A tyrosine on one of the target's helices sits at the heart of this binding site, with nonpolar residues and a few acidic ones around it. The target is an RNA polymerase sigma-70 region 2 domain-containing protein from Mucilaginibacter, possibly just one domain of it, and the binder is a nanobody.

Target sequence: MKTTPAEQELIKAIARRDVAGAASLYDQYAGKLFKIICCSIADQQLAVAVLEETMLYIWNNCKDYHKQDSRLLLWMAGVARQMARKRVQSQQGSA

Starting nanobody: DVQLQASGGGSVQAGGSLRLSCVASQNIVRFAVLGWYRQVPGSQRERVALIFRDRTEYAGSVEGRFTISRDNAKNSIYLQMNNLKPEDSAVYYCRASLPRAYWGQGTQVTVSS

This is the structural model for those sequences.
């Protein structure tokens, strides 16, 4: 599996809990993950809430990323889709 | 969208202090990276201070002189700037990252020797 040097540096910064690493994580990925979330959530306020959950999960659980299995963006995208799917199911259940 | 309103700039002699404030239009508390950046004409904005949850980081040039803080109840972040130097003169911008980057309008800090 071939993670890029930039991905490796980001993973290290997140592991060190560097605030610059959090800034880099948000700057590089929040927009991409928001687009993914918006594929299944049209309500902007709900989509932002799901993005907040997604980014916090990634920040807190980056140790669960296995670079041998996938690229970093693909793992993050999976997290985003799961968070969005879970929220849609919850909203449908309230009806 | 998030709107950020920066204030507190002004003119001060070297060695002086200023306190910058930035008020957000909505709750940016625990899930956004917040910070202060500065820019002199003709240069790119440079990072000065960041805050994320309970952690802070500073540019080396301001370490020990500047302190970033937040007041979650007021949706505000602050930059206490002590022992100011002429090289600290710049427009200071607050920034928030969620879902994209949002910037304040800037507040001018001028430090005369």
């Amino acid at each position: 599996m071939k993670t890029t040097p930039a991905e490796q540096e980001l993973i290290k910064a997140i592991a060190r809990r560097d605030v610059a690493g959090a800034a880099s994580l948000y700057d590089q990925y929040a927009g991409k993950l928001f687009k993914i979330i918006c594929c299944s959530i049209a309500d902007q306020q709900l989509a932002v809430a799901v993005l907040e959950e997604t980014m916090l999960y990634i920040w807190n659980n980056c140790k669960d990323y296995h670079k041998q299995d996938s690229r970093l963006l693909l793992w993050m995208a999976g997290v985003a889709r799961q968070m969005a799917r879970k929220r849609v199911q919850s909203q449908q259940g309230s009806a | 969208d998030v709107q950020l309103q920066a204030s507190g700039g002004g003119s001060v002699q070297a060695g002086g202090s200023l306190r910058l404030s930035c008020v957000a239009s909505q709750n940016i508390v625990r899930f956004a990276v917040l910070g202060w950046y500065r820019q002199v004409p003709g240069s790119q904005r440079e990072r000065v201070a960041l805050i994320f949850r309970d952690r802070t980081e500073y540019a080396g040039s301001v370490e020990g002189r500047f302190t970033i803080s937040r007041d979650n109840a007021k949706n505000s972040i602050y930059l206490q700037m002590n022992n100011l130097k002429p090289e600290d003169s710049a427009v200071y911008y607050c920034r928030a990252s969620l879902p994209r980057a949002y910037w304040g309008q800037g507040t001018q800090v001028t430090v005369s020797s």

All structures and binding outcomes here are computed, and none has been checked by experiment. Residues are numbered sequentially along each chain, without an antibody numbering scheme.

That tyrosine is target Y26. At the start, the binder surrounds it with F31 and V33 from CDR1, F52 from CDR2, and S97 and L98 from CDR3. Each candidate adds one binder mutation to the best design so far and is compared with that design. Only improvements are carried forward.

What happens when L98->K puts a positive charge in CDR3?

Prediction: The modelled interaction gets weaker. Leucine rests against target Y26, L51 and E52, whereas the lysine candidate cannot be placed reliably. Lysine could in principle pair with E52, but the two nonpolar neighbours probably make this an awkward spot for a charge.

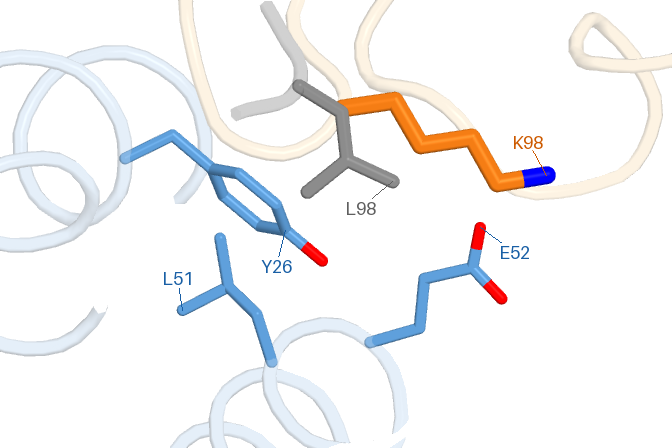
L98->K overlaid on the earlier pose near target Y26, L51 and E52, with the old side chain gray, the new one orange and target residues blue. Dashes in these pictures mark polar contacts in a single prediction; the description keeps to bonds found in a majority of the models.

How does lysine fare in CDR2, as F52->K?

Prediction: This candidate is a poorer predicted binder. The phenylalanine ring lies against target V19, A22, Y26 and W59, and without it the binding geometry is uncertain. Such a hydrophobic patch likely offers little compensation for stripping water from a charged group.

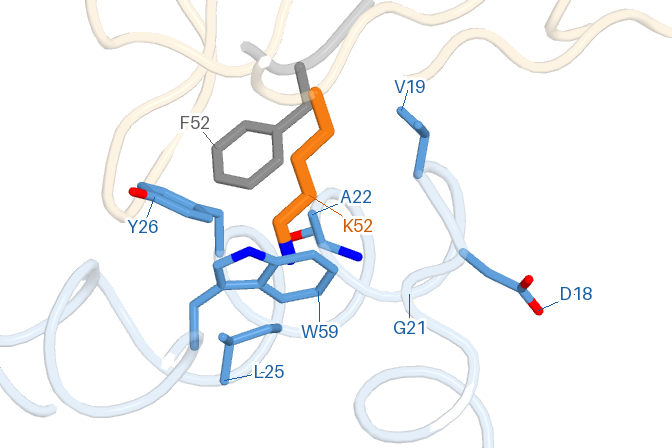
F52->K on the earlier pose, among target residues including V19, A22, Y26 and W59.

What about arginine at the same position, F52->R?

Prediction: The mutation is computed to be unfavorable, and no dependable arrangement emerges. Arginine's flat end can stack on aromatic rings like target Y26 and W59, but it apparently cannot replace a neutral ring here.

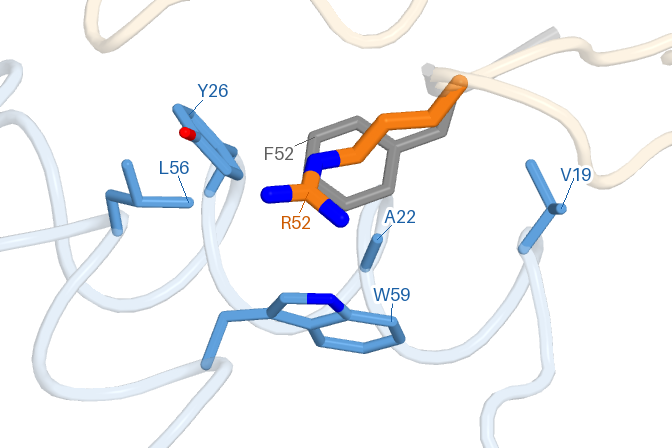
F52->R on the earlier pose, with target V19, A22, Y26, L56 and W59.

What does R95->V, trading a CDR3 charge for a small nonpolar side chain, do?

Prediction: It is predicted to destabilize the complex. R95 forms a salt bridge with target D27, and valine has neither the reach nor the charge for one. That loss may be why the binder's placement becomes doubtful.

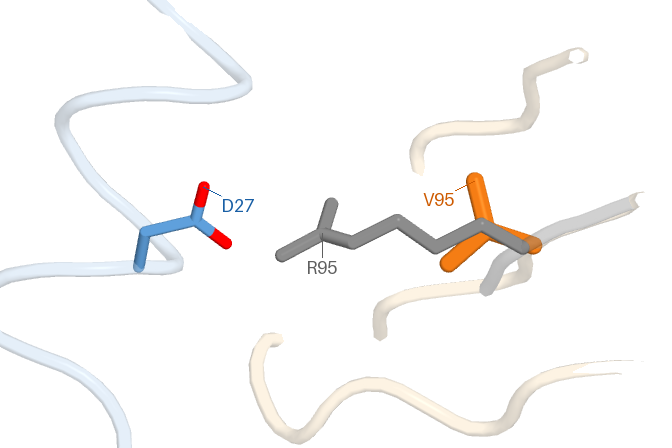
R95->V on the earlier pose, beside target D27.

Does it matter if F31->Y adds a hydroxyl to a CDR1 ring?

Prediction: The modelled interaction gets much stronger, and Y31 is carried forward. F31 lies against target E52 and L56 and makes a backbone hydrogen bond to target Y26. Tyrosine retains only the E52 contact, while binder L98 loses its own contact with E52. A more polar ring may suit that acidic neighbour, but the contacts do not explain so large a gain.

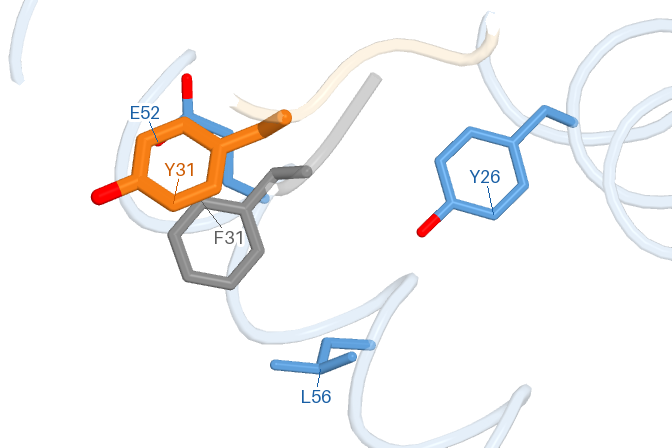
F31->Y with target Y26, E52 and L56.

With Y31 in place, what comes of S97->I in CDR3?

Prediction: The candidate comes out far behind in the prediction. Serine sits against target Y26, and with isoleucine the model finds no trustworthy way to seat the binder. A branched, nonpolar side chain may need more room than this spot allows.

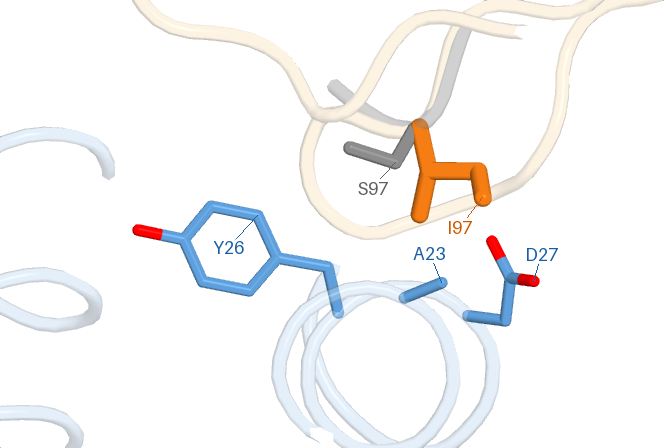
S97->I on the earlier pose, near target A23, Y26 and D27.

How does the complex respond to V33->W in CDR1?

Prediction: The mutation is computed to be strongly unfavorable. Valine nestles against target A22, A23 and Y26, while the tryptophan candidate has no well-defined position. Alanines let a partner approach a helix closely, so a bulky double ring probably holds the surfaces apart.

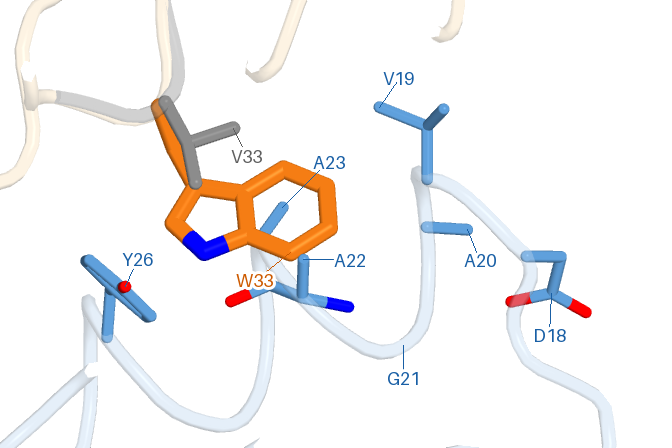
V33->W on the earlier pose, alongside target D18 through A23 and Y26.

What if S97->F brings another aromatic ring into CDR3?

Prediction: The result is a poorer predicted binder. The nanobody adopts a different pose, in which residue 97 meets target E52 instead of Y26. This suggests that the ring does not fit where serine sits.

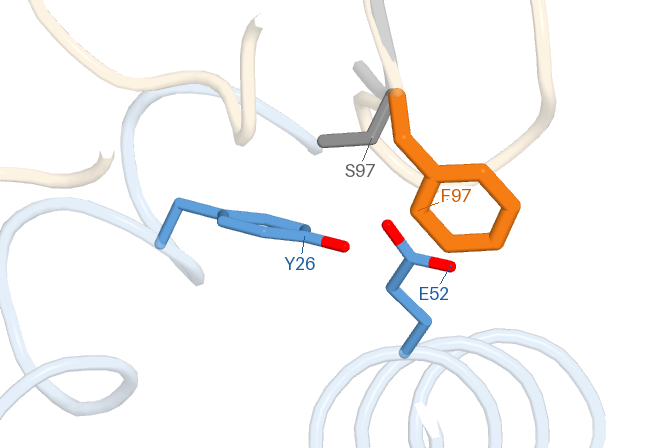
S97->F with target Y26 and E52, the old binder superimposed on the new pose.

What follows from replacing the CDR3 proline, P99->I?

Prediction: The mutation is predicted to stabilize the complex and joins the best design so far. Isoleucine keeps proline's contact with target F34 and adds a hydrogen bond between its backbone and that of target G31. Unlike proline, it has a backbone NH and more conformational freedom, either of which may allow this bond. Elsewhere, binder S97 exchanges its contact with target Y26 for a hydrogen bond to D27, and binder F52 loses target V19.

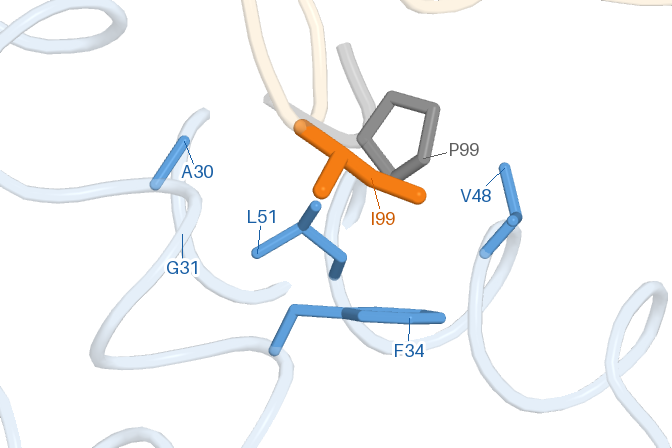
P99->I with target A30, G31, F34, V48 and L51.

How does a longer polar side chain do, with S97->Q?

Prediction: The modelled interaction weakens. Serine now hydrogen-bonds to target D27, whereas glutamine leans on Y26 and D27 without making that bond. Polarity alone seems insufficient, since the donor must also land at a suitable distance.

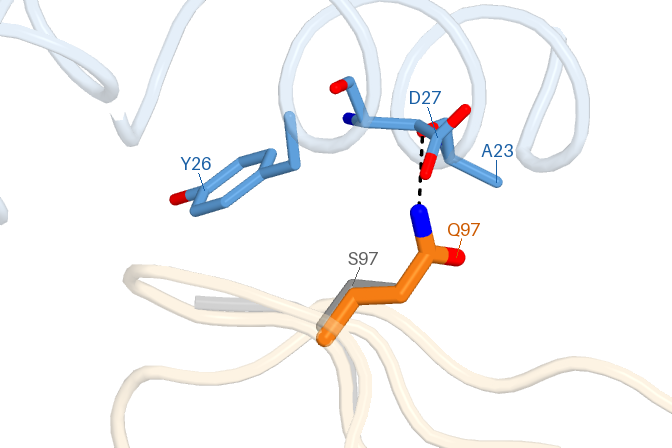
S97->Q with target A23, Y26 and D27.

What is the effect of making a CDR3 leucine aromatic, L98->F?

Prediction: This candidate comes out ahead in the prediction, so F98 is kept. By this stage leucine only grazes target Y26, A30 and V48. Phenylalanine settles against Y26, V48 and L51, and binder I99 also reaches L51. The larger ring appears to fill hydrophobic space that leucine leaves open.

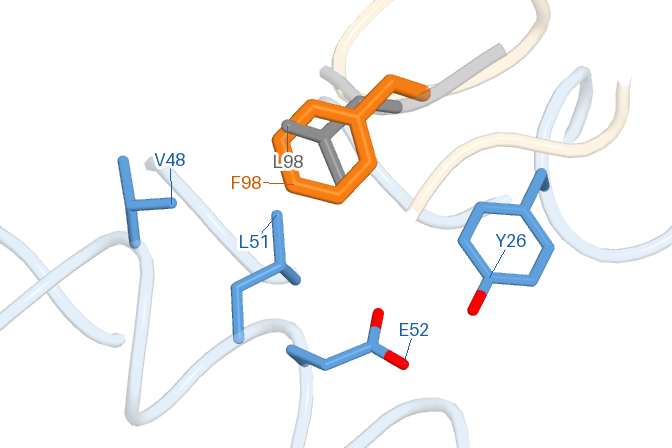
L98->F with target Y26, V48, L51 and E52.

What happens when F52->M swaps a ring for a flexible nonpolar chain?

Prediction: The modelled interaction gets much weaker. Methionine touches the same target residues, A22, Y26 and W59. Binder R30 even gains a salt bridge with target E52, and binder Y31 a contact with target V48, so the contacts alone do not account for the drop. Perhaps a flat, rigid ring fits the two target aromatics more closely.

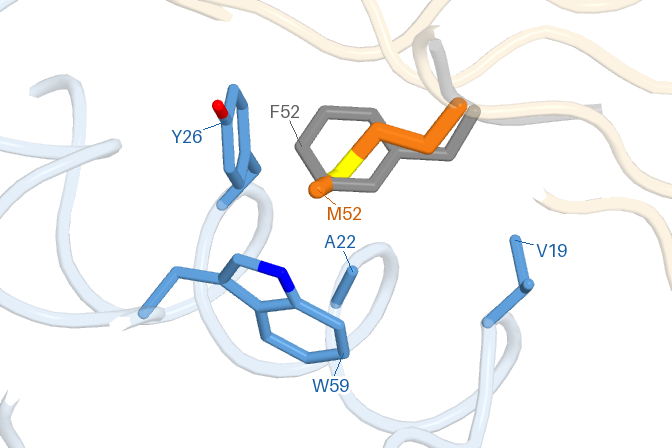
F52->M with target V19, A22, Y26 and W59.

What does lengthening a CDR2 side chain with T56->M do?

Prediction: Predicted binding is essentially unchanged, and T56 stays. Threonine and methionine both merely brush target V19, so the added length seems to find nothing to hold.

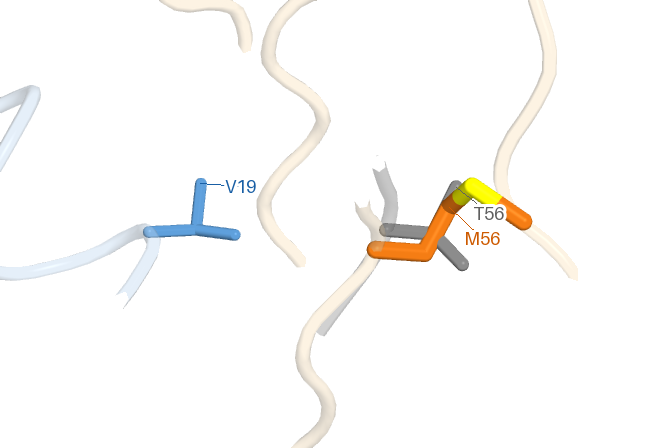
T56->M beside target V19.

How does trimming a CDR3 arginine, R95->A, turn out?

Prediction: It is computed to be unfavorable. The salt bridge to target D27 disappears, and alanine makes no lasting contact with the target. As with valine, the missing charge pair is the likely cost.

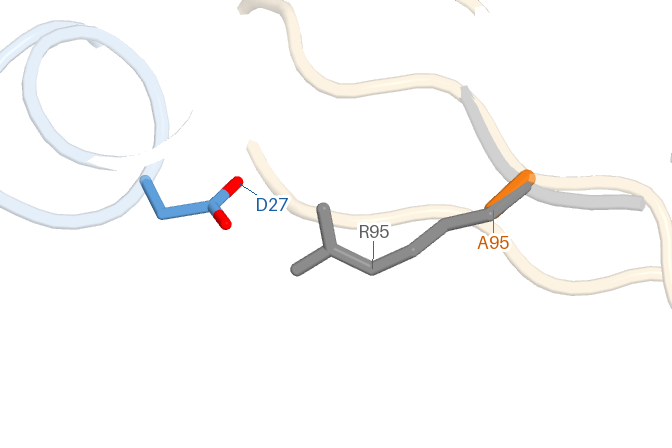
R95->A beside target D27.

And what of a neutral but polar residue there, R95->N?

Prediction: The mutation is predicted to destabilize the complex greatly. Asparagine loses the bridge to target D27 and finds no consistent partner. The binder also shifts, taking its I99 off target L51 and its E57 away from the like charge of target D18. A short amide apparently cannot stand in for arginine, and any relief from repulsion fails to compensate.

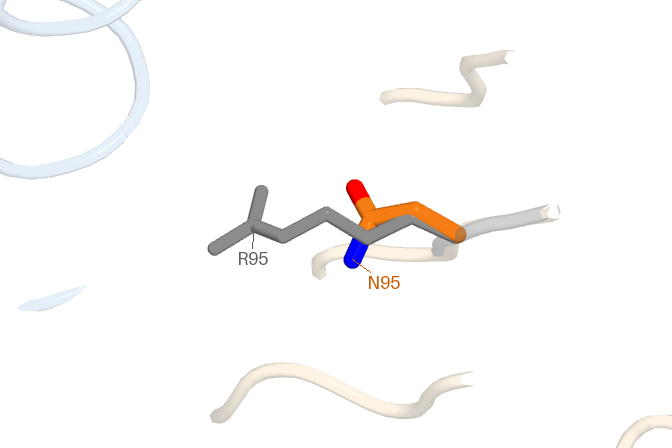
R95->N, with the old binder superimposed on the new pose.

What does a compact, branched side chain do in CDR2, with F52->V?

Prediction: This is a far poorer predicted binder. With the ring gone from target A22, Y26 and W59, no convincing binding mode remains. Valine is hydrophobic but probably too short to span that patch.

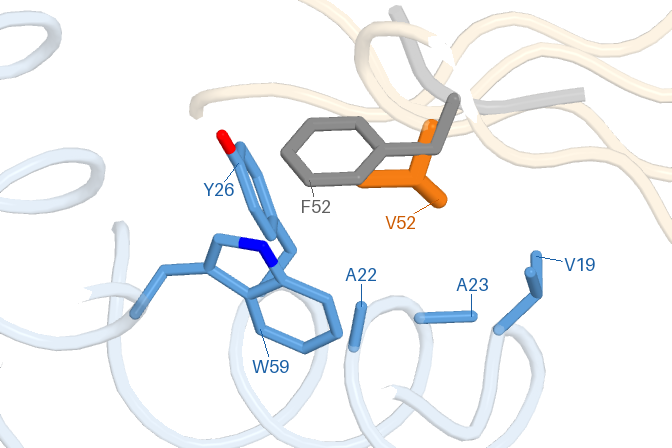
F52->V on the earlier pose, with target V19, A22, A23, Y26 and W59.

What if T56->I keeps threonine's branching but drops its hydroxyl?

Prediction: The candidate comes out about level in the prediction and is not adopted. Isoleucine, like threonine, only skims target V19, and a new contact between binder E57 and target D18 brings no evident benefit. Position 56 appears peripheral.

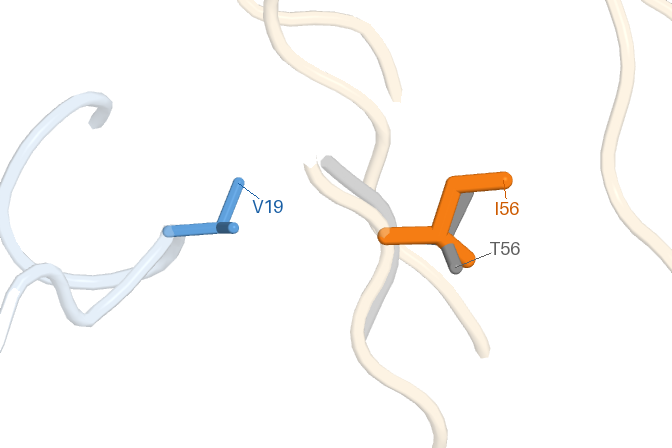
T56->I beside target V19.

How does L50->N, a polar replacement of similar size in CDR2, fare?

Prediction: The modelled interaction gets weaker. Leucine covers target V19 and A20, while asparagine reaches only V19. An amide is presumably a poorer match for these nonpolar side chains.

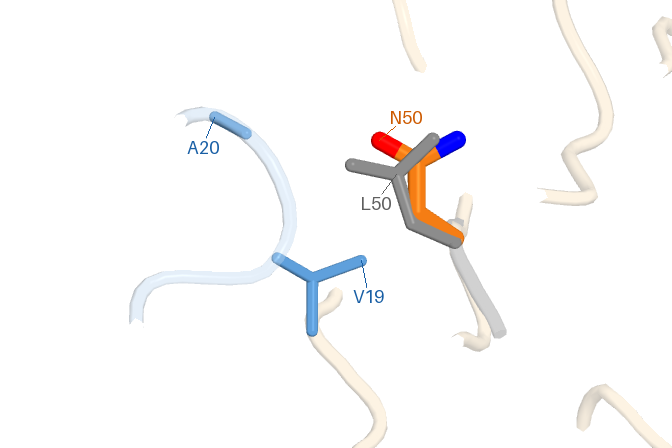
L50->N with target V19 and A20.

What results from R53->V in the same loop?

Prediction: The mutation is computed to be highly unfavorable. In the best design so far, R53 forms a salt bridge with target E52 and lies along L56, but valine keeps just a faint touch on L56. Binder R30 picks up a bridge to E52, and binder Y31 gains a backbone hydrogen bond to target Y26. Neither seems to replace the combination of charge and packing that R53 supplies.

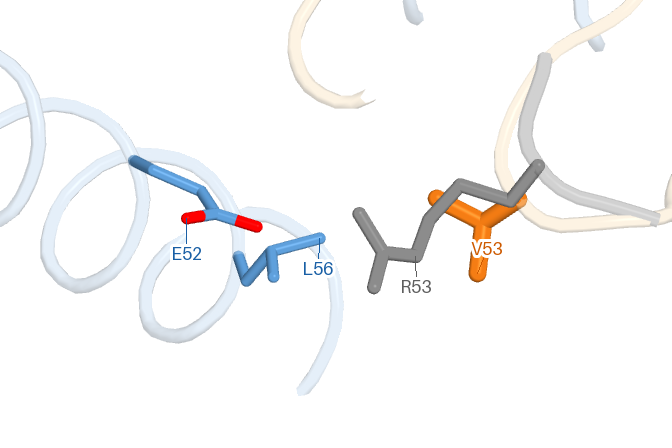
R53->V with target E52 and L56.

The best design overall carries F31->Y, L98->F and P99->I. It is a far better predicted binder than the starting nanobody, and its interface is modelled with confidence.

Final sequence: DVQLQASGGGSVQAGGSLRLSCVASQNIVRYAVLGWYRQVPGSQRERVALIFRDRTEYAGSVEGRFTISRDNAKNSIYLQMNNLKPEDSAVYYCRASFIRAYWGQGTQVTVSS

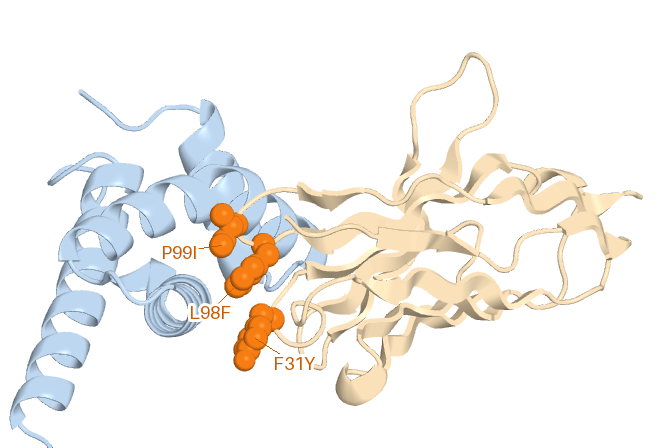
The whole final complex, with the target pale blue, the binder pale orange and the side chains that differ from the start as orange spheres.

The predictions favor a binder that fits closely around target Y26 and its nonpolar neighbours. That means phenylalanine at binder position 52 against target A22, Y26 and W59, and another at 98 against Y26, V48 and L51. A compact valine suits binder position 33, and leucine at 50 covers target V19 and A20. Isoleucine at 99 meets target F34 and L51 while its backbone bonds to G31. Tyrosine is strongly preferred to phenylalanine at 31, although the reason is unclear.

Around this core, the predictions favor partners for the target's acids: binder R95 and the small hydroxyl of S97 for D27, and binder R53 for E52. They disfavor removing either arginine, enlarging binder residues 33 or 97, putting a positive charge at 52 or 98, or placing an amide at 50. Even the nonpolar replacements tried for F52 are costly, while those tried at position 56 make little difference.